Client: How does a binder grip a site where lysines and arginines crowd among small polar residues and hydrophobic side chains? The target is thiamine monophosphate synthase from Peptoclostridium litorale, possibly just one domain.

Target sequence: MIGDTGMIIVVSSSSICKVDISKCLLESAKGGADYIMIREKRLSKEALLELSLEVSKAIGEHGTKLIVNSDVYAAKQVGAHAVHLSFGDFMSLDRDRMMNIKKFMKIGVSIHSAEEASRAEHFGADYILAGHIFHTNCKAGIEPRGIEFIKDIKDIVNIPLFAIGGINSSNITSAIDAGADGAAVMSIVMESNSPRGEVEKLKTACRASGKIDTANV

Starting nanobody: EVQLVESGGGLVQPGGSLRLSCAASGFDTSNFNMAWFRQAPGKEREFVAESSIYGRLFYGASVVGRFTMSRDDSKNTVYLQMNSLRAEDTAVYYCAADDIERFDSGYAYWGQGTLVTVSS

Modelled complex:
Amino acid sequence: MIGDTGMIIVVSSSSICKVDISKCLLESAKGGADYIMIREKRLSKEALLELSLEVSKAIGEHGTKLIVNSDVYAAKQVGAHAVHLSFGDFMSLDRDRMMNIKKFMKIGVSIHSAEEASRAEHFGADYILAGHIFHTNCKAGIEPRGIEFIKDIKDIVNIPLFAIGGINSSNITSAIDAGADGAAVMSIVMESNSPRGEVEKLKTACRASGKIDTANV
Amino acid sequence: EVQLVESGGGLVQPGGSLRLSCAASGFDTSNFNMAWFRQAPGKEREFVAESSIYGRLFYGASVVGRFTMSRDDSKNTVYLQMNSLRAEDTAVYYCAADDIERFDSGYAYWGQGTLVTVSS
Repeated sequence: MIGDTGMIIVVSSSSICKVDISKCLLESAKGGADYIMIREKRLSKEALLELSLEVSKAIGEHGTKLIVNSDVYAAKQVGAHAVHLSFGDFMSLDRDRMMNIKKFMKIGVSIHSAEEASRAEHFGADYILAGHIFHTNCKAGIEPRGIEFIKDIKDIVNIPLFAIGGINSSNITSAIDAGADGAAVMSIVMESNSPRGEVEKLKTACRASGKIDTANV
Repeated sequence: EVQLVESGGGLVQPGGSLRLSCAASGFDTSNFNMAWFRQAPGKEREFVAESSIYGRLFYGASVVGRFTMSRDDSKNTVYLQMNSLRAEDTAVYYCAADDIERFDSGYAYWGQGTLVTVSS
């Protein structure tokens, strides 16, 4: 039985991926990723759909579910588990359009404040991505929100929260202990020579439960 | 203040060449994926080229083999060398910057664009 203490979303980026993106995502699924999010901003709608179909077939044997970023049409055509939207795009939907999407899939929403999280939940989001939690090696100058941001959001919403931004096997347990239901990762997996191994480390760290010393913040 | 300013557009004959530049201010290009897009009249914006923060290059299918993107982060500038131009390349060309740590939307910054016209 797989533990329920933390779910991992692997977010694609062919721009920074060391190997073929489809192979990287398949290896991530083999490593135990719960979800794969296809996020490829430069692809045409048709190219995005083609990649999503290829990945969906490859990961399905491993129990990994597909999320498609932004493109509701592609998500529907591939039978994705969820479509992921920006807060602005989500809140721009009218209720009829939102309910039509929800006939076919879950809707995830990126948020950057507790206020946005509350509004997304009330409007009908099924899960949220909350970032930027930790400092990242790839980008100087971005101020991390820290684990208190997770606690603040979980105090006012009940839908699943995935922490994003600077997550690795050393800090993921502090995000989970603060109340996150899981985490989303991109760079640490995309840039790895062993995407499978990176995801295995993350899943193992999620299973390690316990209180986290404040020195990690 | 953040700005992306494109230059180098103009009128060119089929088969000719142009080099576009995009000068950035208000942020450090070394921390961003930098990209070129174009939009022809009445058409959707189309991806042209991208240079990742690690120097990997990606091209749209319609321009691969003809266009070359480069970046010089010490000058906070990116370039697009356009060779073997065709009438179909006529468009406004935009420079864009992708903040790779924000997953909720497209490119964070856009230039005003520079017009390229390929005409006999």

Consultant: It has to reconcile charge, hydrogen bonding and shape. Every structure and effect on binding here comes from calculation, with nothing measured. Numbering is sequential along each chain. Mutations are always in the binder, and each design is compared with the parent sequence, the best so far.

Client: What do Y54W and D98E do?

Consultant: They are predicted to weaken binding. In CDR2, Y54 touches target I16 and hydrogen-bonds to E191; in CDR3, D98 forms a salt bridge with target K41. The mutant has no reliable placement, so either larger side chain could be responsible.

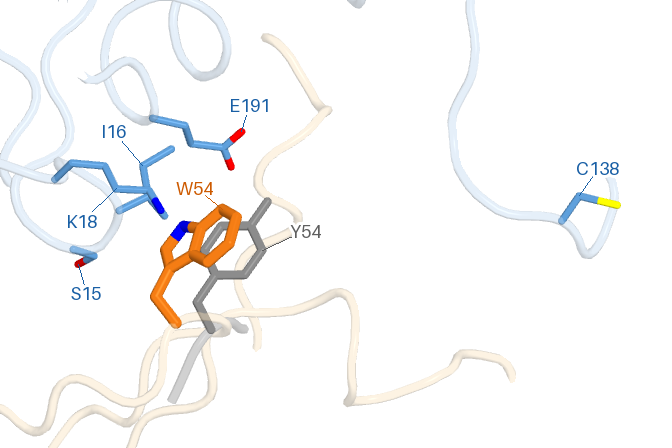
Y54W near target I16 and E191, with old side chains gray, new ones orange and target residues blue, as in all close-ups. Each close-up shows one of several predicted models, with close polar atoms joined by dashes; a bond that most other predictions lack is treated as absent in the text.

Client: And R56K, in CDR2?

Consultant: Binding is predicted to strengthen, making this the parent sequence. Arginine hydrogen-bonds to the backbone of target C17, while lysine reaches that of S14 too. Its compact ammonium group probably fits this loop better.

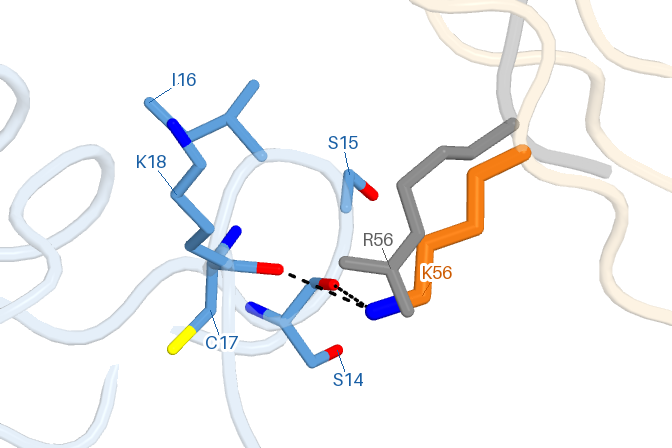
R56K beside target S14 and C17.

Client: What about E50Y, K56S, I100L and F103I?

Consultant: A large weakening is predicted, with no dependable pose. In the parent, E50 bonds to target S15 and R42, K56 holds the loop backbone, I100 grazes I16 and M186, and F103 sits among V11, M37, L129 and I164. The mutations remove charges and an aromatic ring together, so the blame cannot be divided.

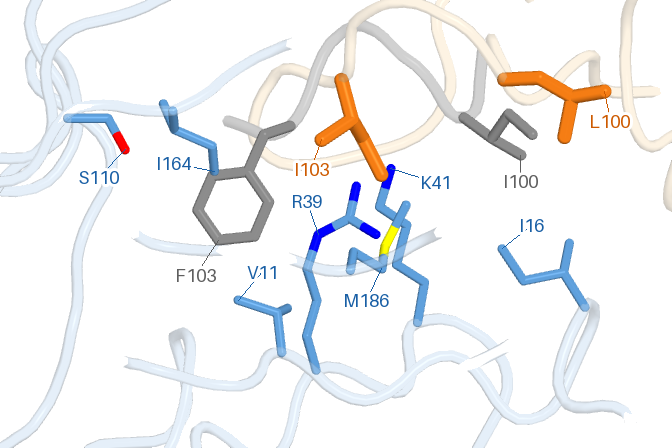
F103I and I100L laid onto the parent's pose, near target V11, I16, I164 and M186.

Client: Take N33E, E101M, S105F and Y107F.

Consultant: Predicted binding is about the same, so the parent stays. The pose shifts: E33 gains salt bridges to target R39 and K41, M101 trades hydrogen bonds for packing around T136, F105 enters the hydrophobic pocket, and F107 still touches K41. Binder E50 and S52 lose their bonds to target S15, perhaps cancelling the gains.

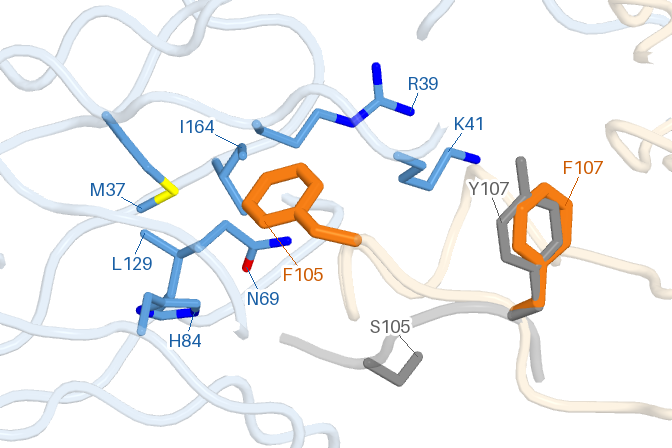
S105F and Y107F near target M37, K41 and I164, with the old binder laid onto the new pose.

Client: How do I100V and E101Y fare?

Consultant: This CDR3 pair is predicted to strengthen binding and is carried forward. V100 settles against target I16. Where E101 contacted target H132, T136 and C138, tyrosine lies against N137 and S187 and hydrogen-bonds to E191. A neutral hydroxyl plausibly suits that acidic partner, though neither mutation is isolated.

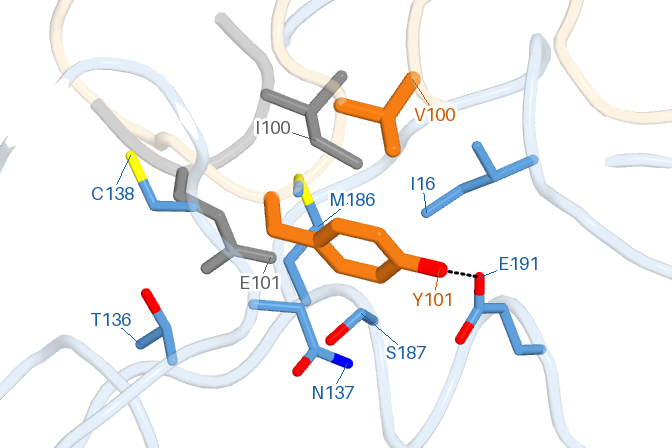
E101Y and I100V near target I16, N137, S187 and E191.

Client: And F32Y with V100P?

Consultant: The prediction is stronger binding, and both join the parent sequence. Position 32, in CDR1, still touches target K139, and position 100 still touches I16. Binder Y101 now meets I16 too, although E50 loses its salt bridge to target R42. Proline may steady CDR3, but the contacts leave the cause open.

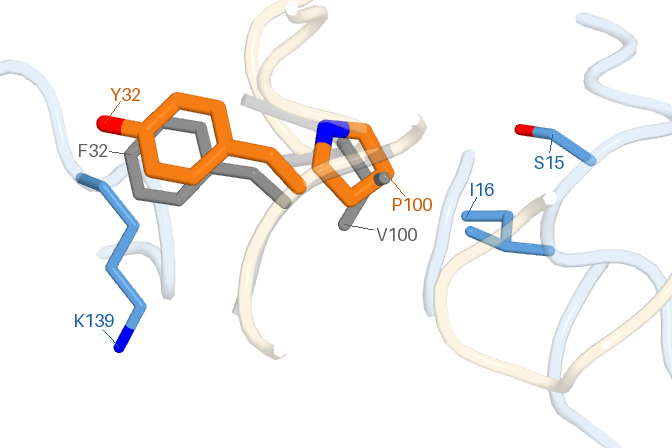
V100P and F32Y beside target I16 and K139.

Client: What follows from Y32P and F103L?

Consultant: Binding is predicted to weaken sharply, and no trustworthy pose emerges. Y32 had rested against target K139, and F103 against I164. Proline could distort CDR1, or leucine could underfill the pocket.

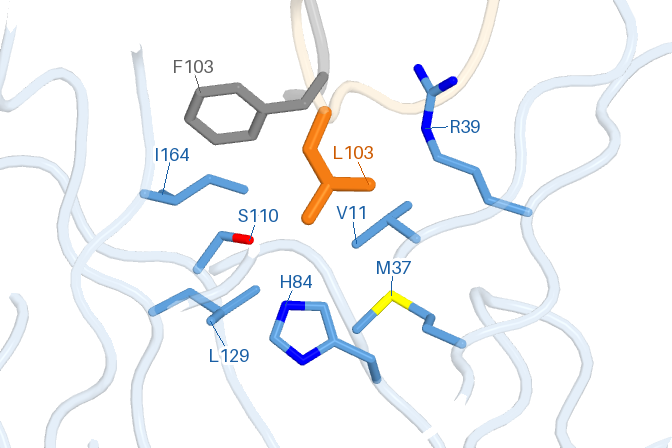
F103L among target V11, M37, L129 and I164.

Client: Consider N31G and R102D.

Consultant: Together they are predicted to weaken binding. Position 31 lets go of target K139. D102 exchanges arginine's packing against target C138, A140 and I142 for a salt bridge to K139 and a backbone bond to K41. Binder Y32 and D99 also lose contacts with K139, so the new charge pair apparently fails to compensate.

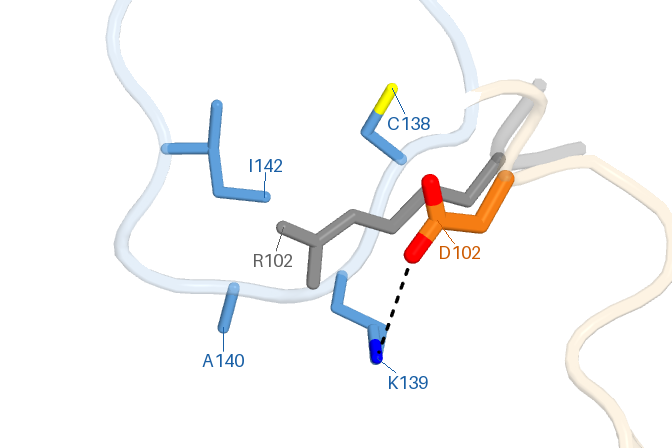
R102D near target C138, K139, A140 and I142.

Client: What about I53L alone?

Consultant: Weaker binding is predicted. This CDR2 isoleucine sits against target I16, which leucine only brushes. Both are hydrophobic and equal in size, suggesting that the position of the branch matters.

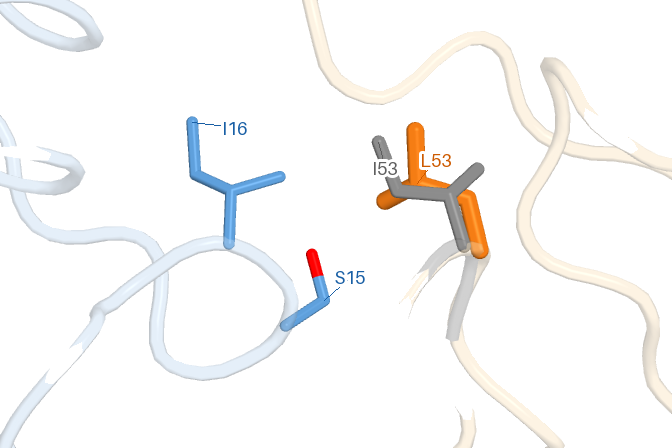
I53L beside target S15 and I16.

Client: And K56R, D98I, S105N and Y107H?

Consultant: The combination is predicted to weaken binding. R56 keeps lysine's hydrogen bonds, but positions 98, 105 and 107 all lose their hold on target K41, including the D98 salt bridge. Abandoning that lysine is a likely cost.

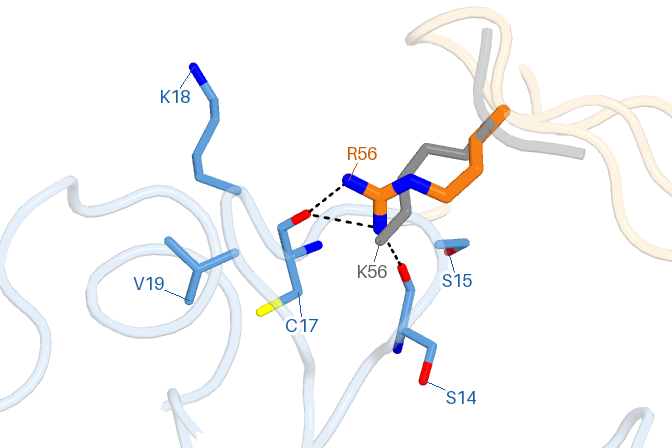
K56R near target S14 and C17.

Client: What does I53A do?

Consultant: It is predicted to weaken binding greatly. Alanine loses target I16, the pose shifts, and binder P100 leaves I16 as well. Isoleucine's bulk seems to seat the surrounding interface.

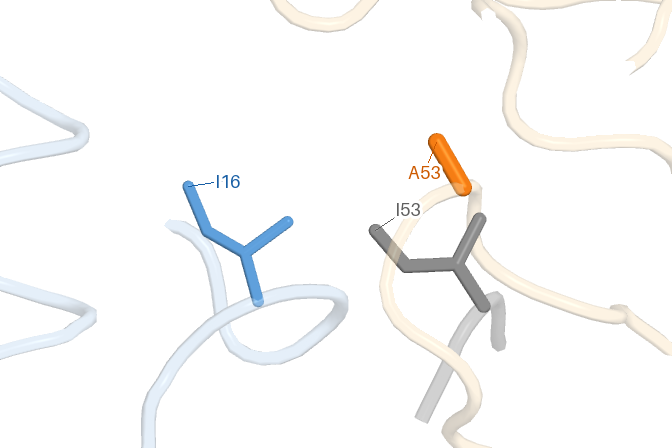
I53A near target I16.

Client: And F58L, in CDR2?

Consultant: Here the prediction is much weaker binding. Phenylalanine spans target S14, S15 and R42, whereas leucine misses S15. The binder shifts, and its N33 loses a hydrogen bond to S15. The broad ring probably keeps this loop aligned.

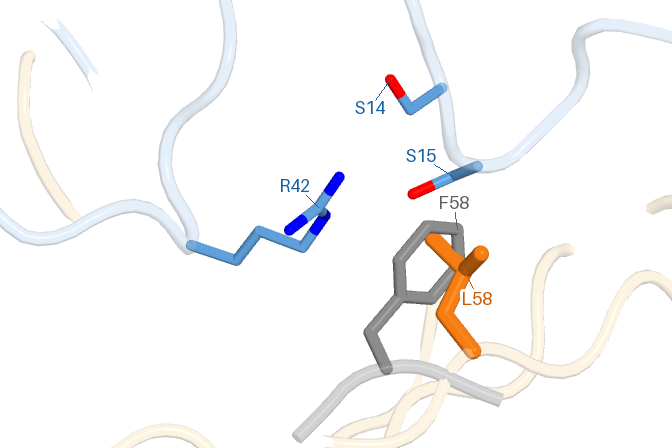
F58L beside target S14, S15 and R42.

Client: Suppose K56R accompanies F58L.

Consultant: Binding is again predicted to weaken greatly. L58 still misses target S15; R56 touches it but loses lysine's bond to S14. The pose shifts, and arginine evidently cannot replace the missing ring.

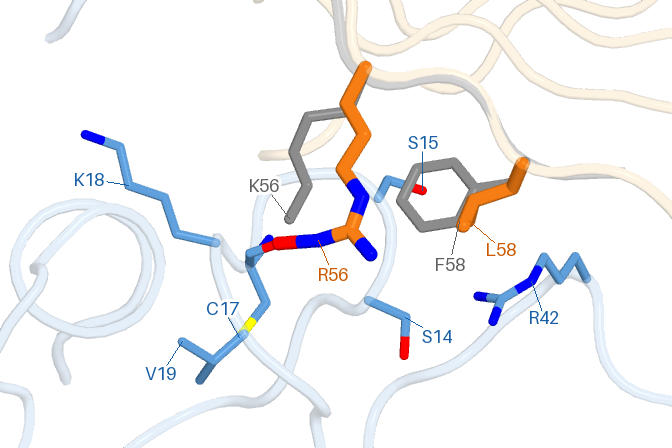
K56R and F58L near target S14, S15, C17 and R42, with the old binder laid onto the new pose.

Client: What about T29F, N31G, R102D and S105R?

Consultant: These are predicted to strengthen binding, and all enter the parent sequence. G31 replaces packing against target K139 with a backbone hydrogen bond. D102 gives up target A140 and I142 but bonds to K41 through its backbone, and binder D99 gains a salt bridge to K139.

Since N31G and R102D were unfavorable as a pair, T29F, S105R or both appear to change their effect. The contacts do not say how: position 29 has no lasting target contact, and 105 keeps its backbone bonds to target R39 and K41.

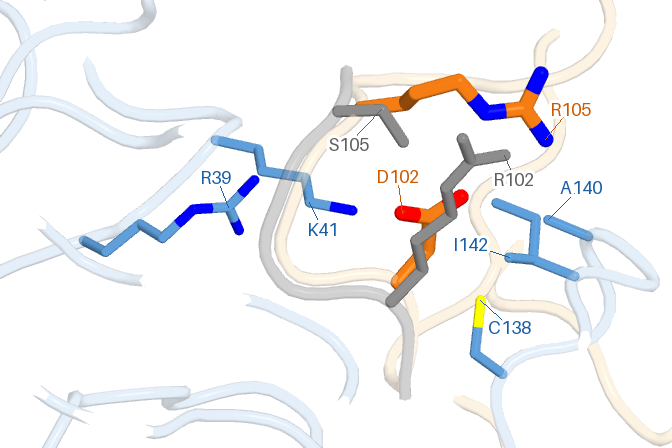
R102D and S105R near target R39, K41 and C138.

Client: And K56R with Y101Q?

Consultant: A steep weakening is predicted. R56 loses the bond to target S14. Q101 only skims target H132 and T136, giving up tyrosine's packing against I16, N137 and S187 and its bond to E191. Both losses may contribute.

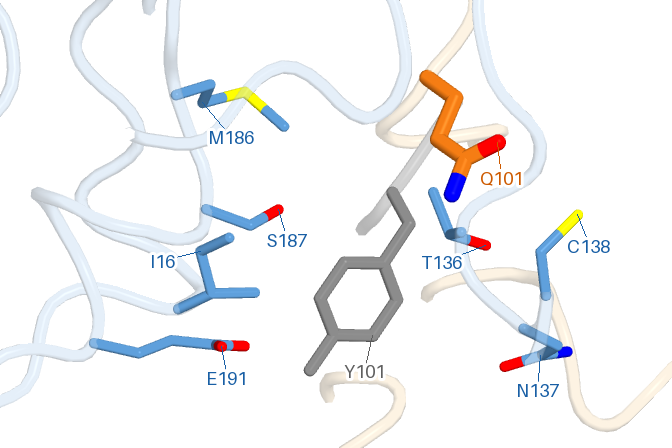
Y101Q near target I16, T136, N137 and E191.

Client: How do D102I and R105S compare?

Consultant: They are predicted to weaken binding. I102 adds packing against target I142, but its backbone bond moves from K41 to R39. S105 keeps arginine's backbone bonds, while binder G31 and D99 lose theirs to target K139 and K41, respectively. Added hydrophobic contact seems not to repay those losses.

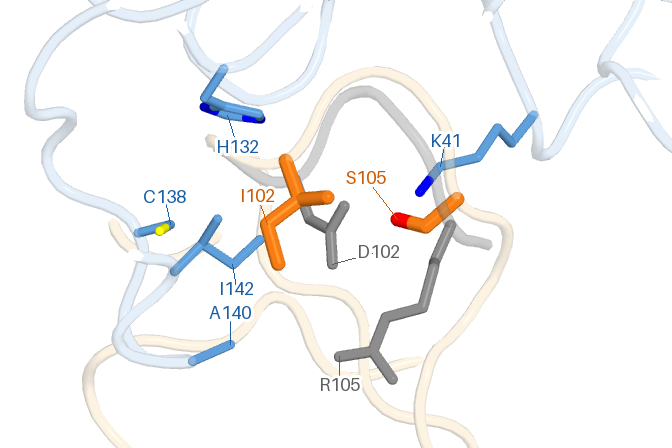
D102I and R105S near target K41, C138 and I142.

Client: And D98P?

Consultant: Binding is predicted to weaken severely, leaving no credible pose. Proline removes the salt bridge to target K41 and restricts the CDR3 backbone; either could matter.

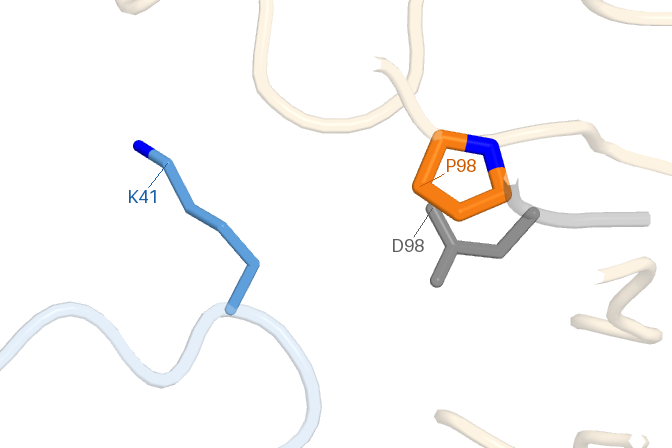
D98P beside target K41.

Client: Which design is best overall?

Consultant: The one carrying T29F, N31G, F32Y, R56K, I100P, E101Y, R102D and S105R. It is predicted to bind far more strongly than the start, with a confidently modelled interface.

Final sequence: EVQLVESGGGLVQPGGSLRLSCAASGFDFSGYNMAWFRQAPGKEREFVAESSIYGKLFYGASVVGRFTMSRDDSKNTVYLQMNSLRAEDTAVYYCAADDPYDFDRGYAYWGQGTLVTVSS

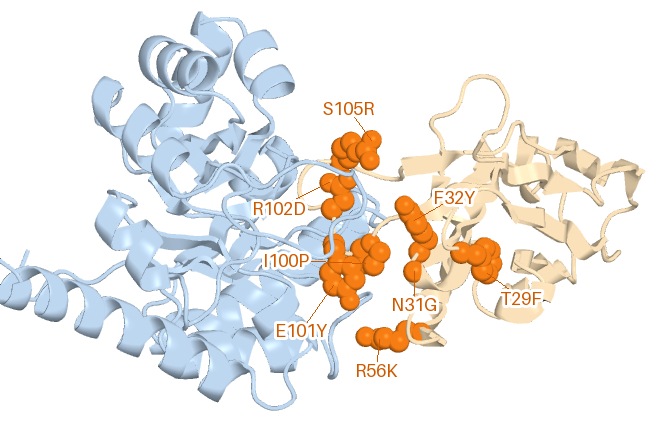
The final complex, with the target pale blue, the binder pale orange and side chains differing from the start as orange spheres.

Client: So what does this target want from a binder?

Consultant: Along the target loop from S14 to C17, the predictions favor close fit: isoleucine at binder position 53, lysine at 56 and phenylalanine at 58, each supported by single mutations. The best design also places P100 against target I16, tyrosines 54 and 101 at target E191, and F103 in the hydrophobic pocket, though their individual contributions are less certain.

For target K41 and K139, the predictions favor aspartates at binder positions 98 and 99, surrounded by backbone hydrogen bonds. They argue against proline at 98, leucine or alanine at 53 and leucine at 58, and suggest caution about removing the rings at 101 and 103. G31 and D102 are favored only in company with F29 and R105, so a new salt bridge or glycine should be judged by what its neighbors gain and lose.